Engineer: The target is the SXP/RAL-2 family protein Ani s 5-like cation-binding domain-containing protein from Ancylostoma, possibly just one domain of it: MSRHCGTLPFQELPPGFVEVLPEDVIMRLRAVHENPSLTAEQQHEQIDQIMTSLPDELVERLPQPPGFENLPQSTRDQLRSIHRDKSLNWRQRAEKIRAVFDALPPHLRPQMPPPPPQFRGGMFILNFP

The starting binder is a nanobody: QVQLQESGGGLVQAGGSLRLSCAASGTILSLQATGWYRQAPGKERELVAGIDFFSNINYADSVKGRFTISRDNAKNTVYLQMNSLKPEDTAVYYCAVRIRLSMFFRSAKDYWGQGTQVTVSS

Modelled complex:
């Protein structure tokens, strides 16, 4: 029973991630995501630490976020460099990434789809996209 | 805990202006999707203006050219400048933030302020 109970899929991750990431990494990400004792800031930081700790070869096999496929190659290289900079904490990394998108012409910026209904959550349940 | 506090609502004559403010704690607004929604009596809550994770700005058609959303990162505050107000802009205005813990995660959490009343008299 322990093998099956400990291997239930973490559906928050896209299929390309689940097939590439080691199971122990998936379990660590799940533990942070599902920890009710963490603030959002703490969750951001811990997820960032897990992702930046991964070997470069593994990260290179991950699919890009939705909407990134149309970014200029120079922008994707810039984002890769920021994501792999181990000297940054979560806030510093997020600020540098925000600056990259602020510098893009608006028509090149990605569009984030709304979360599917089954993945929406909040302190109070609200019916908004 | 994430908390949002709206201010700047009130009574204003048609053609007037108001500036709404939303101050946040427990999150950094400049790094999240954030926006303004409104709800008039008997109507559904609707998006008025929003800034998404990639700095795309969107306005409801009914407010384009009259309302401007902006941020002050040093104050962790988002604003809605409302010009040329009309009686149909009368509503409770809510600040919201959508927090996605990773670009790769499918879910997001929405946090809302308590709302501020805007009343536009003819």
């Amino acid at each position: 029973m322990s093998r099956h109970c400990g291997t239930l899929p973490f559906q928050e991750l896209p299929p390309g991630f689940v097939e590439v990431l080691p199971e122990d990494v998936i379990m660590r990400l799940r533990a942070v995501h599902e920890n009710p004792s963490l603030t959002a800031e703490q969750q951001h930081e811990q997820i960032d630490q897990i992702m930046t700790s991964l070997p470069d070869e593994l990260v290179e096999r991950l699919p890009q976020p939705p909407g990134f496929e149309n970014l200029p190659q120079s922008t994707r290289d810039q984002l890769r460099s920021i994501h792999r900079d181990k000297s940054l904490n979560w806030r510093q990394r997020a600020e540098k990434i925000r600056a990259v998108f602020d510098a893009l012409p608006p028509h090149l910026r990605p569009q984030m789809p709304p979360p599917p209904p089954q993945f929406r959550g909040g302190m109070f349940i609200l019916n908004f996209p | 805990q994430v908390q949002l506090q709206e201010s700047g609502g009130g009574l204003v004559q048609a053609g007037g202006s108001l500036r709404l403010s939303c101050a946040a704690s427990g999150t950094i607004l400049s790094l999240q999707a954030t926006g303004w929604y409104r709800q008039a009596p008997g109507k559904e809550r609707e998006l008025v203006a929003g800034i998404d994770f990639f700095s795309n700005i969107n306005y409801a058609d009914s407010v384009k050219g009259r309302f401007t959303i902006s941020r002050d990162n040093a104050k962790n505050t988002v604003y809605l400048q409302m010009n040329s107000l009309k009686p149909e802009d009368t509503a409770v205005y809510y600040c919201a933030v959508r927090i996605r813990l990773s670009m790769f995660f499918r879910s997001a959490k929405d946090y809302w302020g308590q709302g501020t009343q805007v009343t536009v008299s003819s």

Where does it sit?

Analyst: CDR1 lies by the target's W90 to R98, CDR2 meets its F101 and M112, and CDR3 reaches its F17, I47 and F119. Numbering is sequential along each chain, without an antibody scheme. All structures and binding effects here are computed, not measured. Each mutant is compared with the reference, the best design so far.

Engineer: What do L31M and Y111R do?

Analyst: They are predicted to weaken binding. In CDR1, methionine keeps leucine's contact with the target's W90 and A94 but loses E95. Binder position 111 makes no lasting contact either way.

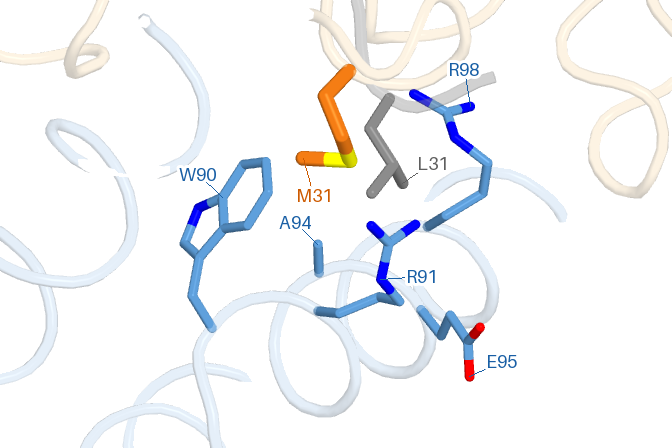
L31M near target W90, A94 and E95, with the old side chain gray, the new one orange and target residues blue. These views use one predicted model apiece and draw its polar contacts as dashes; the discussion ignores those that don't recur across predictions.

Engineer: And S55G, R98P and R106N?

Analyst: Predicted affinity is much lower, and the binder sits differently. In CDR2, glycine lacks the hydroxyl that hydrogen-bonds to target R98 and D102. In CDR3, residue 106 leaves target E12 for F124, and proline at 98 may distort the loop's base.

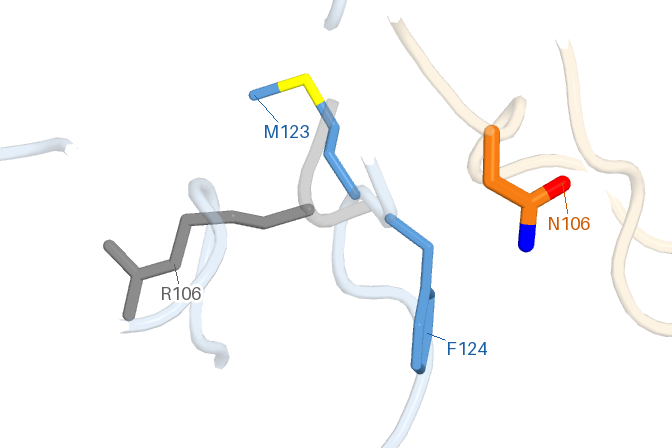
R106N near target M123 and F124, with the reference laid onto the mutant's pose.

Engineer: What about F54Y, R106F and Y111E?

Analyst: This mutant is predicted to bind better, and all three mutations enter the reference. Y54 keeps most of phenylalanine's contacts, including target F101 and M112. The pose shifts, and F106 trades hydrogen bonds at target Q11 and E12 for packing against M112, L126 and N127. That largely nonpolar patch plausibly suits a ring, though no mutation is tested alone. Binder E111 has no persistent partner.

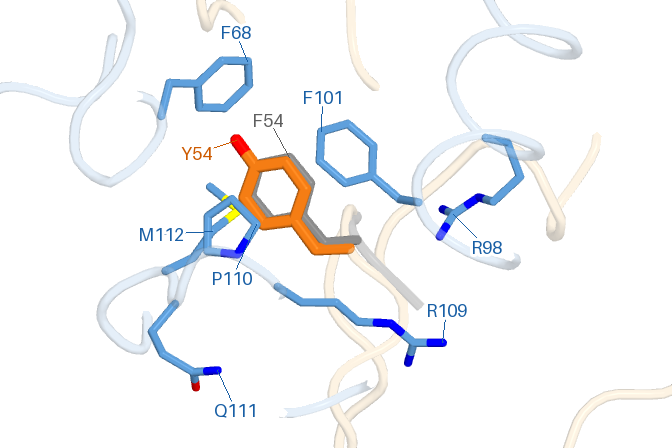
F54Y among target F68, F101, P110 and M112.

Engineer: How do S30R, Y54T and R98K fare?

Analyst: They rank far lower, with no reliable pose to inspect. Threonine is probably too small to replace Y54's ring against target F101 and M112. The binder's R98 rests on target P115 and F124 in the reference, and lysine lacks its flat guanidinium group.

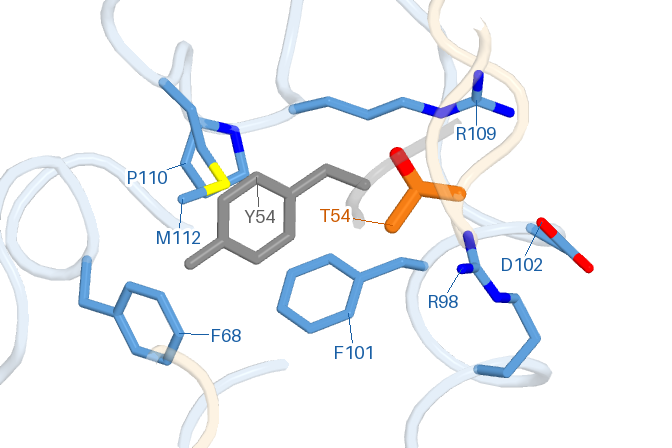
Y54T near target F68, F101 and M112, with the mutant laid onto the reference pose.

Engineer: Next, D52P, S55L and F105V?

Analyst: Predicted binding is much weaker, and the placement is uncertain. The reference's F105 sits among target F17, L29, I47 and M51, which valine may be too short to reach. Leucine cannot reproduce S55's side-chain hydrogen bonds, and proline could bend CDR2.

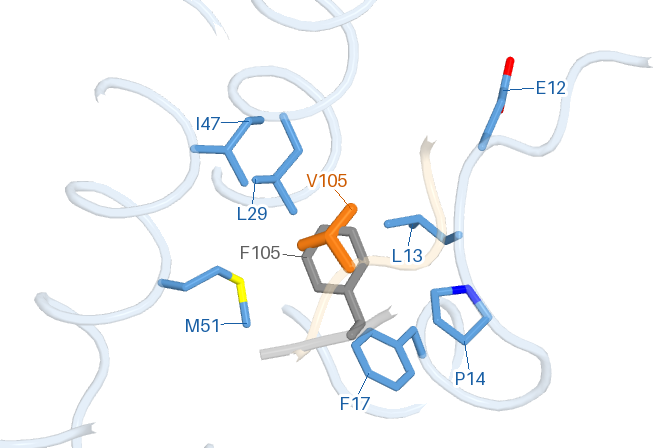
F105V near target F17, L29, I47 and M51.

Engineer: Suppose we take Y54F, L101I and F106R.

Analyst: That mutant is predicted to bind far worse. Arginine at 106 returns to target E12, and residue 101 moves from target A40 and M123 to H44 and I47. Binder M103 loses its hold on target H44 and H83, suggesting a less favorable seating of CDR3.

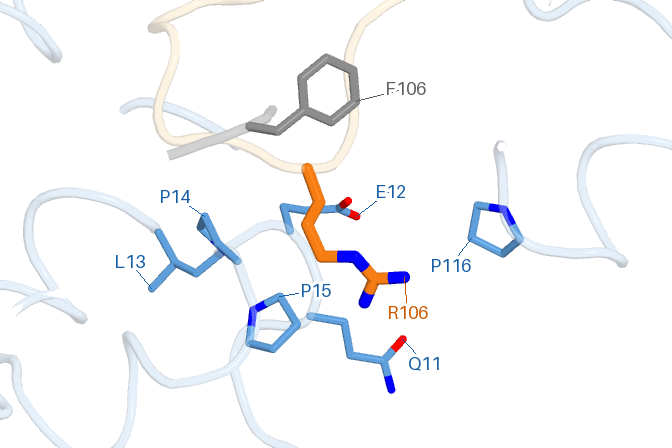
F106R near target E12, L13 and P15, with the reference laid onto the mutant's pose.

Engineer: And Y54E, S55L and F106L?

Analyst: Predicted affinity drops sharply, and no dependable pose emerges. Glutamate would put a charge into Y54's hydrophobic surroundings, while the binder also gives up S55's hydroxyl and F106's ring. Any of these could contribute.

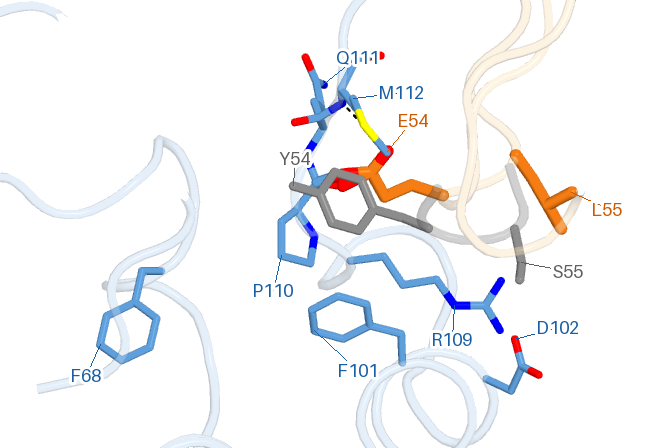
Y54E and S55L near target F101, D102 and M112.

Engineer: What happens with S55G and M103P?

Analyst: The pair is predicted to weaken binding greatly. G55 only grazes target R98 and R109, and the bond to D102 is gone. P103 keeps the backbone hydrogen bond to target H83 but loses methionine's packing against H44 and A94.

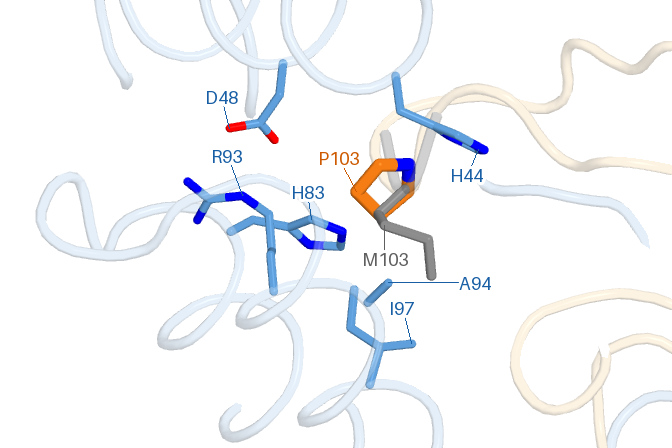
M103P near target H44, H83, A94 and I97.

Engineer: What of T27W, L31M and Q32W in CDR1?

Analyst: The mutant ranks lower. W27 gains contact with target A40, E41 and W90, but M31 exchanges E95 for R98, and W32 loses the backbone hydrogen bond to target R98. The added bulk apparently fails to compensate.

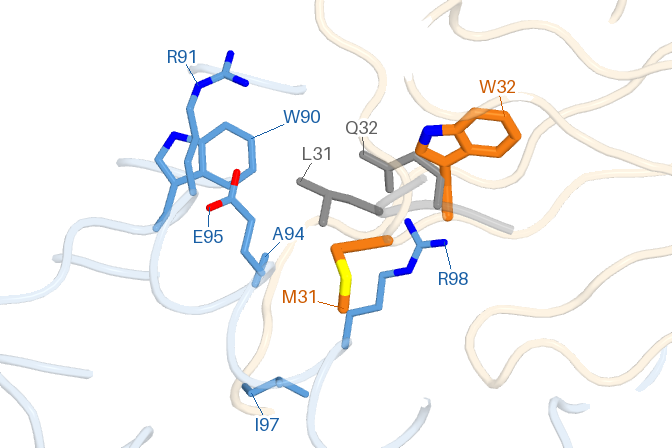
L31M and Q32W near target A94, E95 and R98.

Engineer: And G26A, T27S and F105D?

Analyst: They are predicted to bind much worse, in a shifted pose. S27 gains a hydrogen bond to target R91, but D105 abandons the hydrophobic cluster and only brushes target I125. The cost of burying a carboxylate is a likely reason.

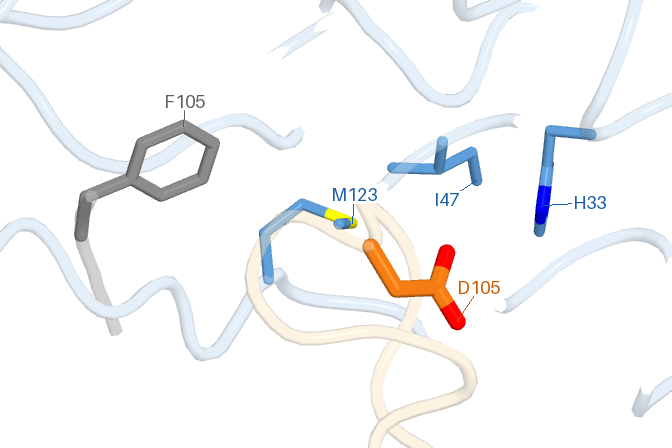
F105D near target H33, I47 and M123, with the reference laid onto the mutant's pose.

Engineer: How about L101P with F106R?

Analyst: Predicted affinity is far lower. Again R106 pairs with target E12's backbone, and binder M103 lets go of target H44 and H83. The recurrence points toward arginine, although position 101 changes both times.

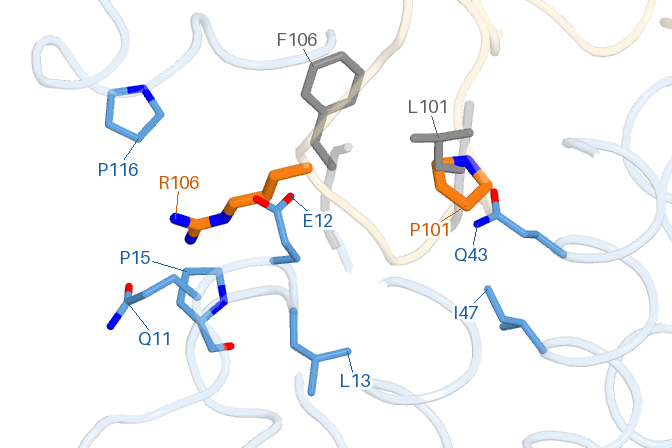
F106R and L101P near target E12, P15, Q43 and I47, with the reference laid onto the mutant's pose.

Engineer: What do G26L and D110H give?

Analyst: Weaker predicted binding. L26 settles against target E41, but the pose shifts and CDR1 loses contacts at I28, S30 and L31 while gaining others. H110 loses aspartate's glancing contact with target G121, G122 and F124. These exchanges leave the cause unclear.

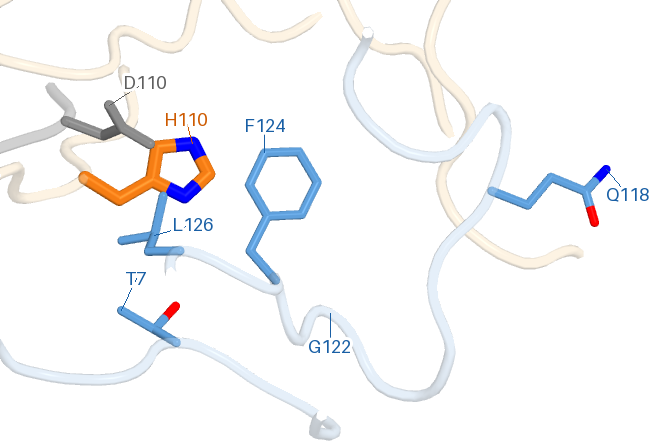
D110H near target G122, F124 and L126.

Engineer: And D52E with F105L?

Analyst: They are predicted to strengthen binding, so both join the reference. Where aspartate hardly reached the target, the longer E52 lies along its Q111 to P113 and hydrogen-bonds to M112's backbone. L105 retains target F17, L29 and M51, though it touches less than phenylalanine. Binder A33 and framework Y37 also gain target P114 and P115, respectively. Closer engagement of this loop may explain the gain, but the mutations cannot be separated.

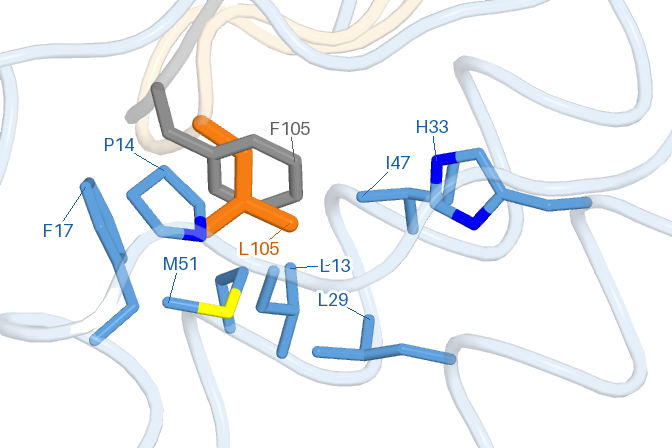
F105L among target F17, L29 and M51.

Engineer: What about Y54F and R98L?

Analyst: This mutant ranks much lower and has no trustworthy pose. It removes Y54's hydroxyl and shortens the binder's R98, which lies against target P115, F124 and L126. Phenylalanine at 54 is compatible with the starting pose, so R98L is a plausible suspect, though unproven.

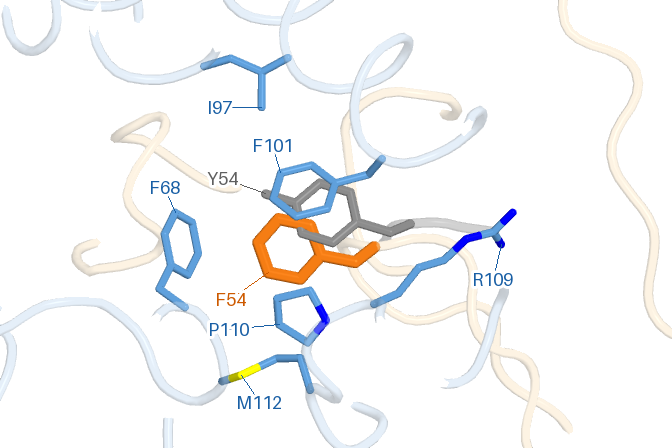
Y54F near target I97, F101, R109 and M112.

Engineer: Then R98Y, L101I and D110Y?

Analyst: Predicted binding weakens greatly. Both tyrosines touch target P115 but lose F124, and residue 110 loses its backbone pairing with target G122. I101 moves toward target I47, and framework Y37 and R45 lose their hydrogen bonds to the proline-rich loop. The rings may crowd it.

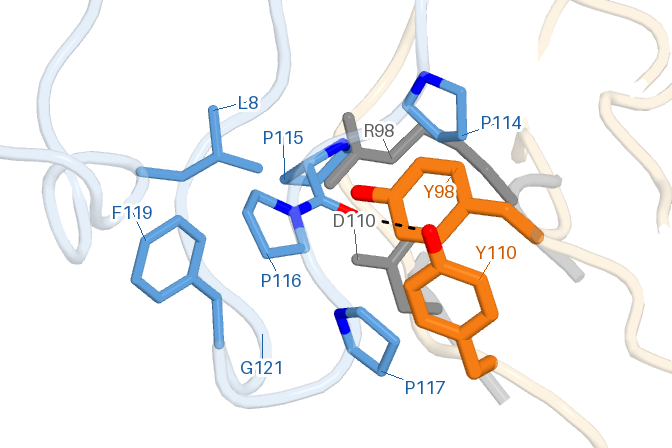
D110Y and R98Y near target P114, P115 and P117.

Engineer: How do F53Y, N56Y and D110E compare?

Analyst: They are predicted to bind far worse, without a credible pose. In the reference, F53 pairs with target M112's backbone, N56 hydrogen-bonds to target P106 and R109, and D110 nestles by target F119 and F124. Each replacement is larger, so crowding is possible.

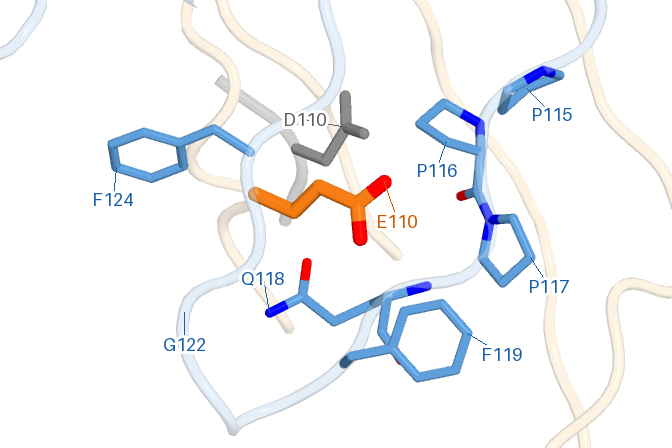
D110E near target P115, F119, G122 and F124.

Engineer: And G26I, I28L and S107Y?

Analyst: Predicted affinity is lower. Y107 keeps the hydrogen bond to target H33 and adds packing, and I26 reaches target A40 and E41. However, L28 loses target R91, and binder S30 and L31 lose contacts too, which may outweigh those gains.

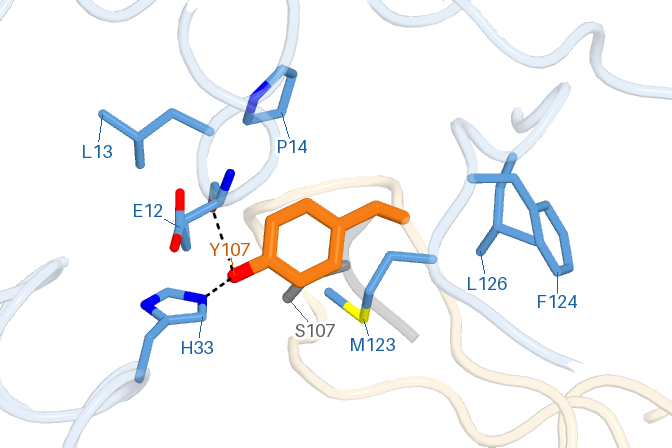
S107Y near target L13, P14, H33 and M123.

Engineer: Which design is best overall?

Analyst: The one carrying D52E, F54Y, F105L, R106F and Y111E. It ranks higher than the start, and its interface is confidently predicted: QVQLQESGGGLVQAGGSLRLSCAASGTILSLQATGWYRQAPGKERELVAGIEFYSNINYADSVKGRFTISRDNAKNTVYLQMNSLKPEDTAVYYCAVRIRLSMFLFSAKDEWGQGTQVTVSS

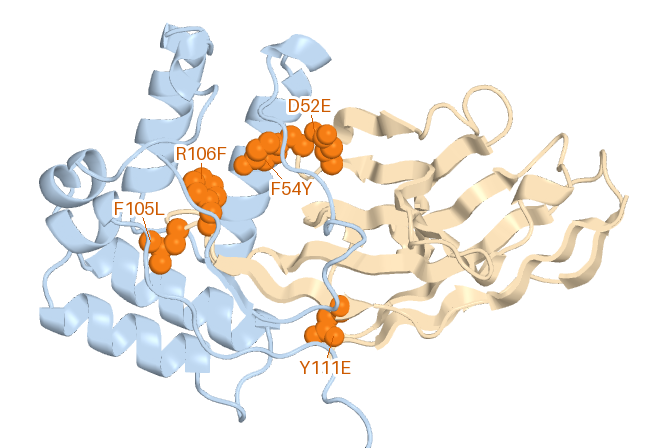
The final complex, with the target pale blue, the binder pale orange and side chains that differ from the start as orange spheres.

Engineer: So what does this target want from a binder?

Analyst: The predictions favor a hydrophobic CDR3 tip: M103 by target H44 and I97, F104 by M51 and V59, leucine or phenylalanine at 105 by F17 and L29, and F106 by L126 and F128. Binder F106, A108 and D110 pair backbones with the target's G122 to L126 stretch, while binder R98 and Y37 rest on its P115.

In CDR2, they favor glutamate at 52 to reach target M112, an aromatic ring at 54 against target F101, and small polar side chains at 55 and 56 for target D102 and R109. In CDR1, they favor keeping I28 and L31 against the target's W90 to E95.

They disfavor charge at 54, 105 or 106, proline in these loops, replacing the binder's R98 or S55, and extra bulk in CDR1 or at 110. Every mutant combines mutations, so each single-position preference remains an inference.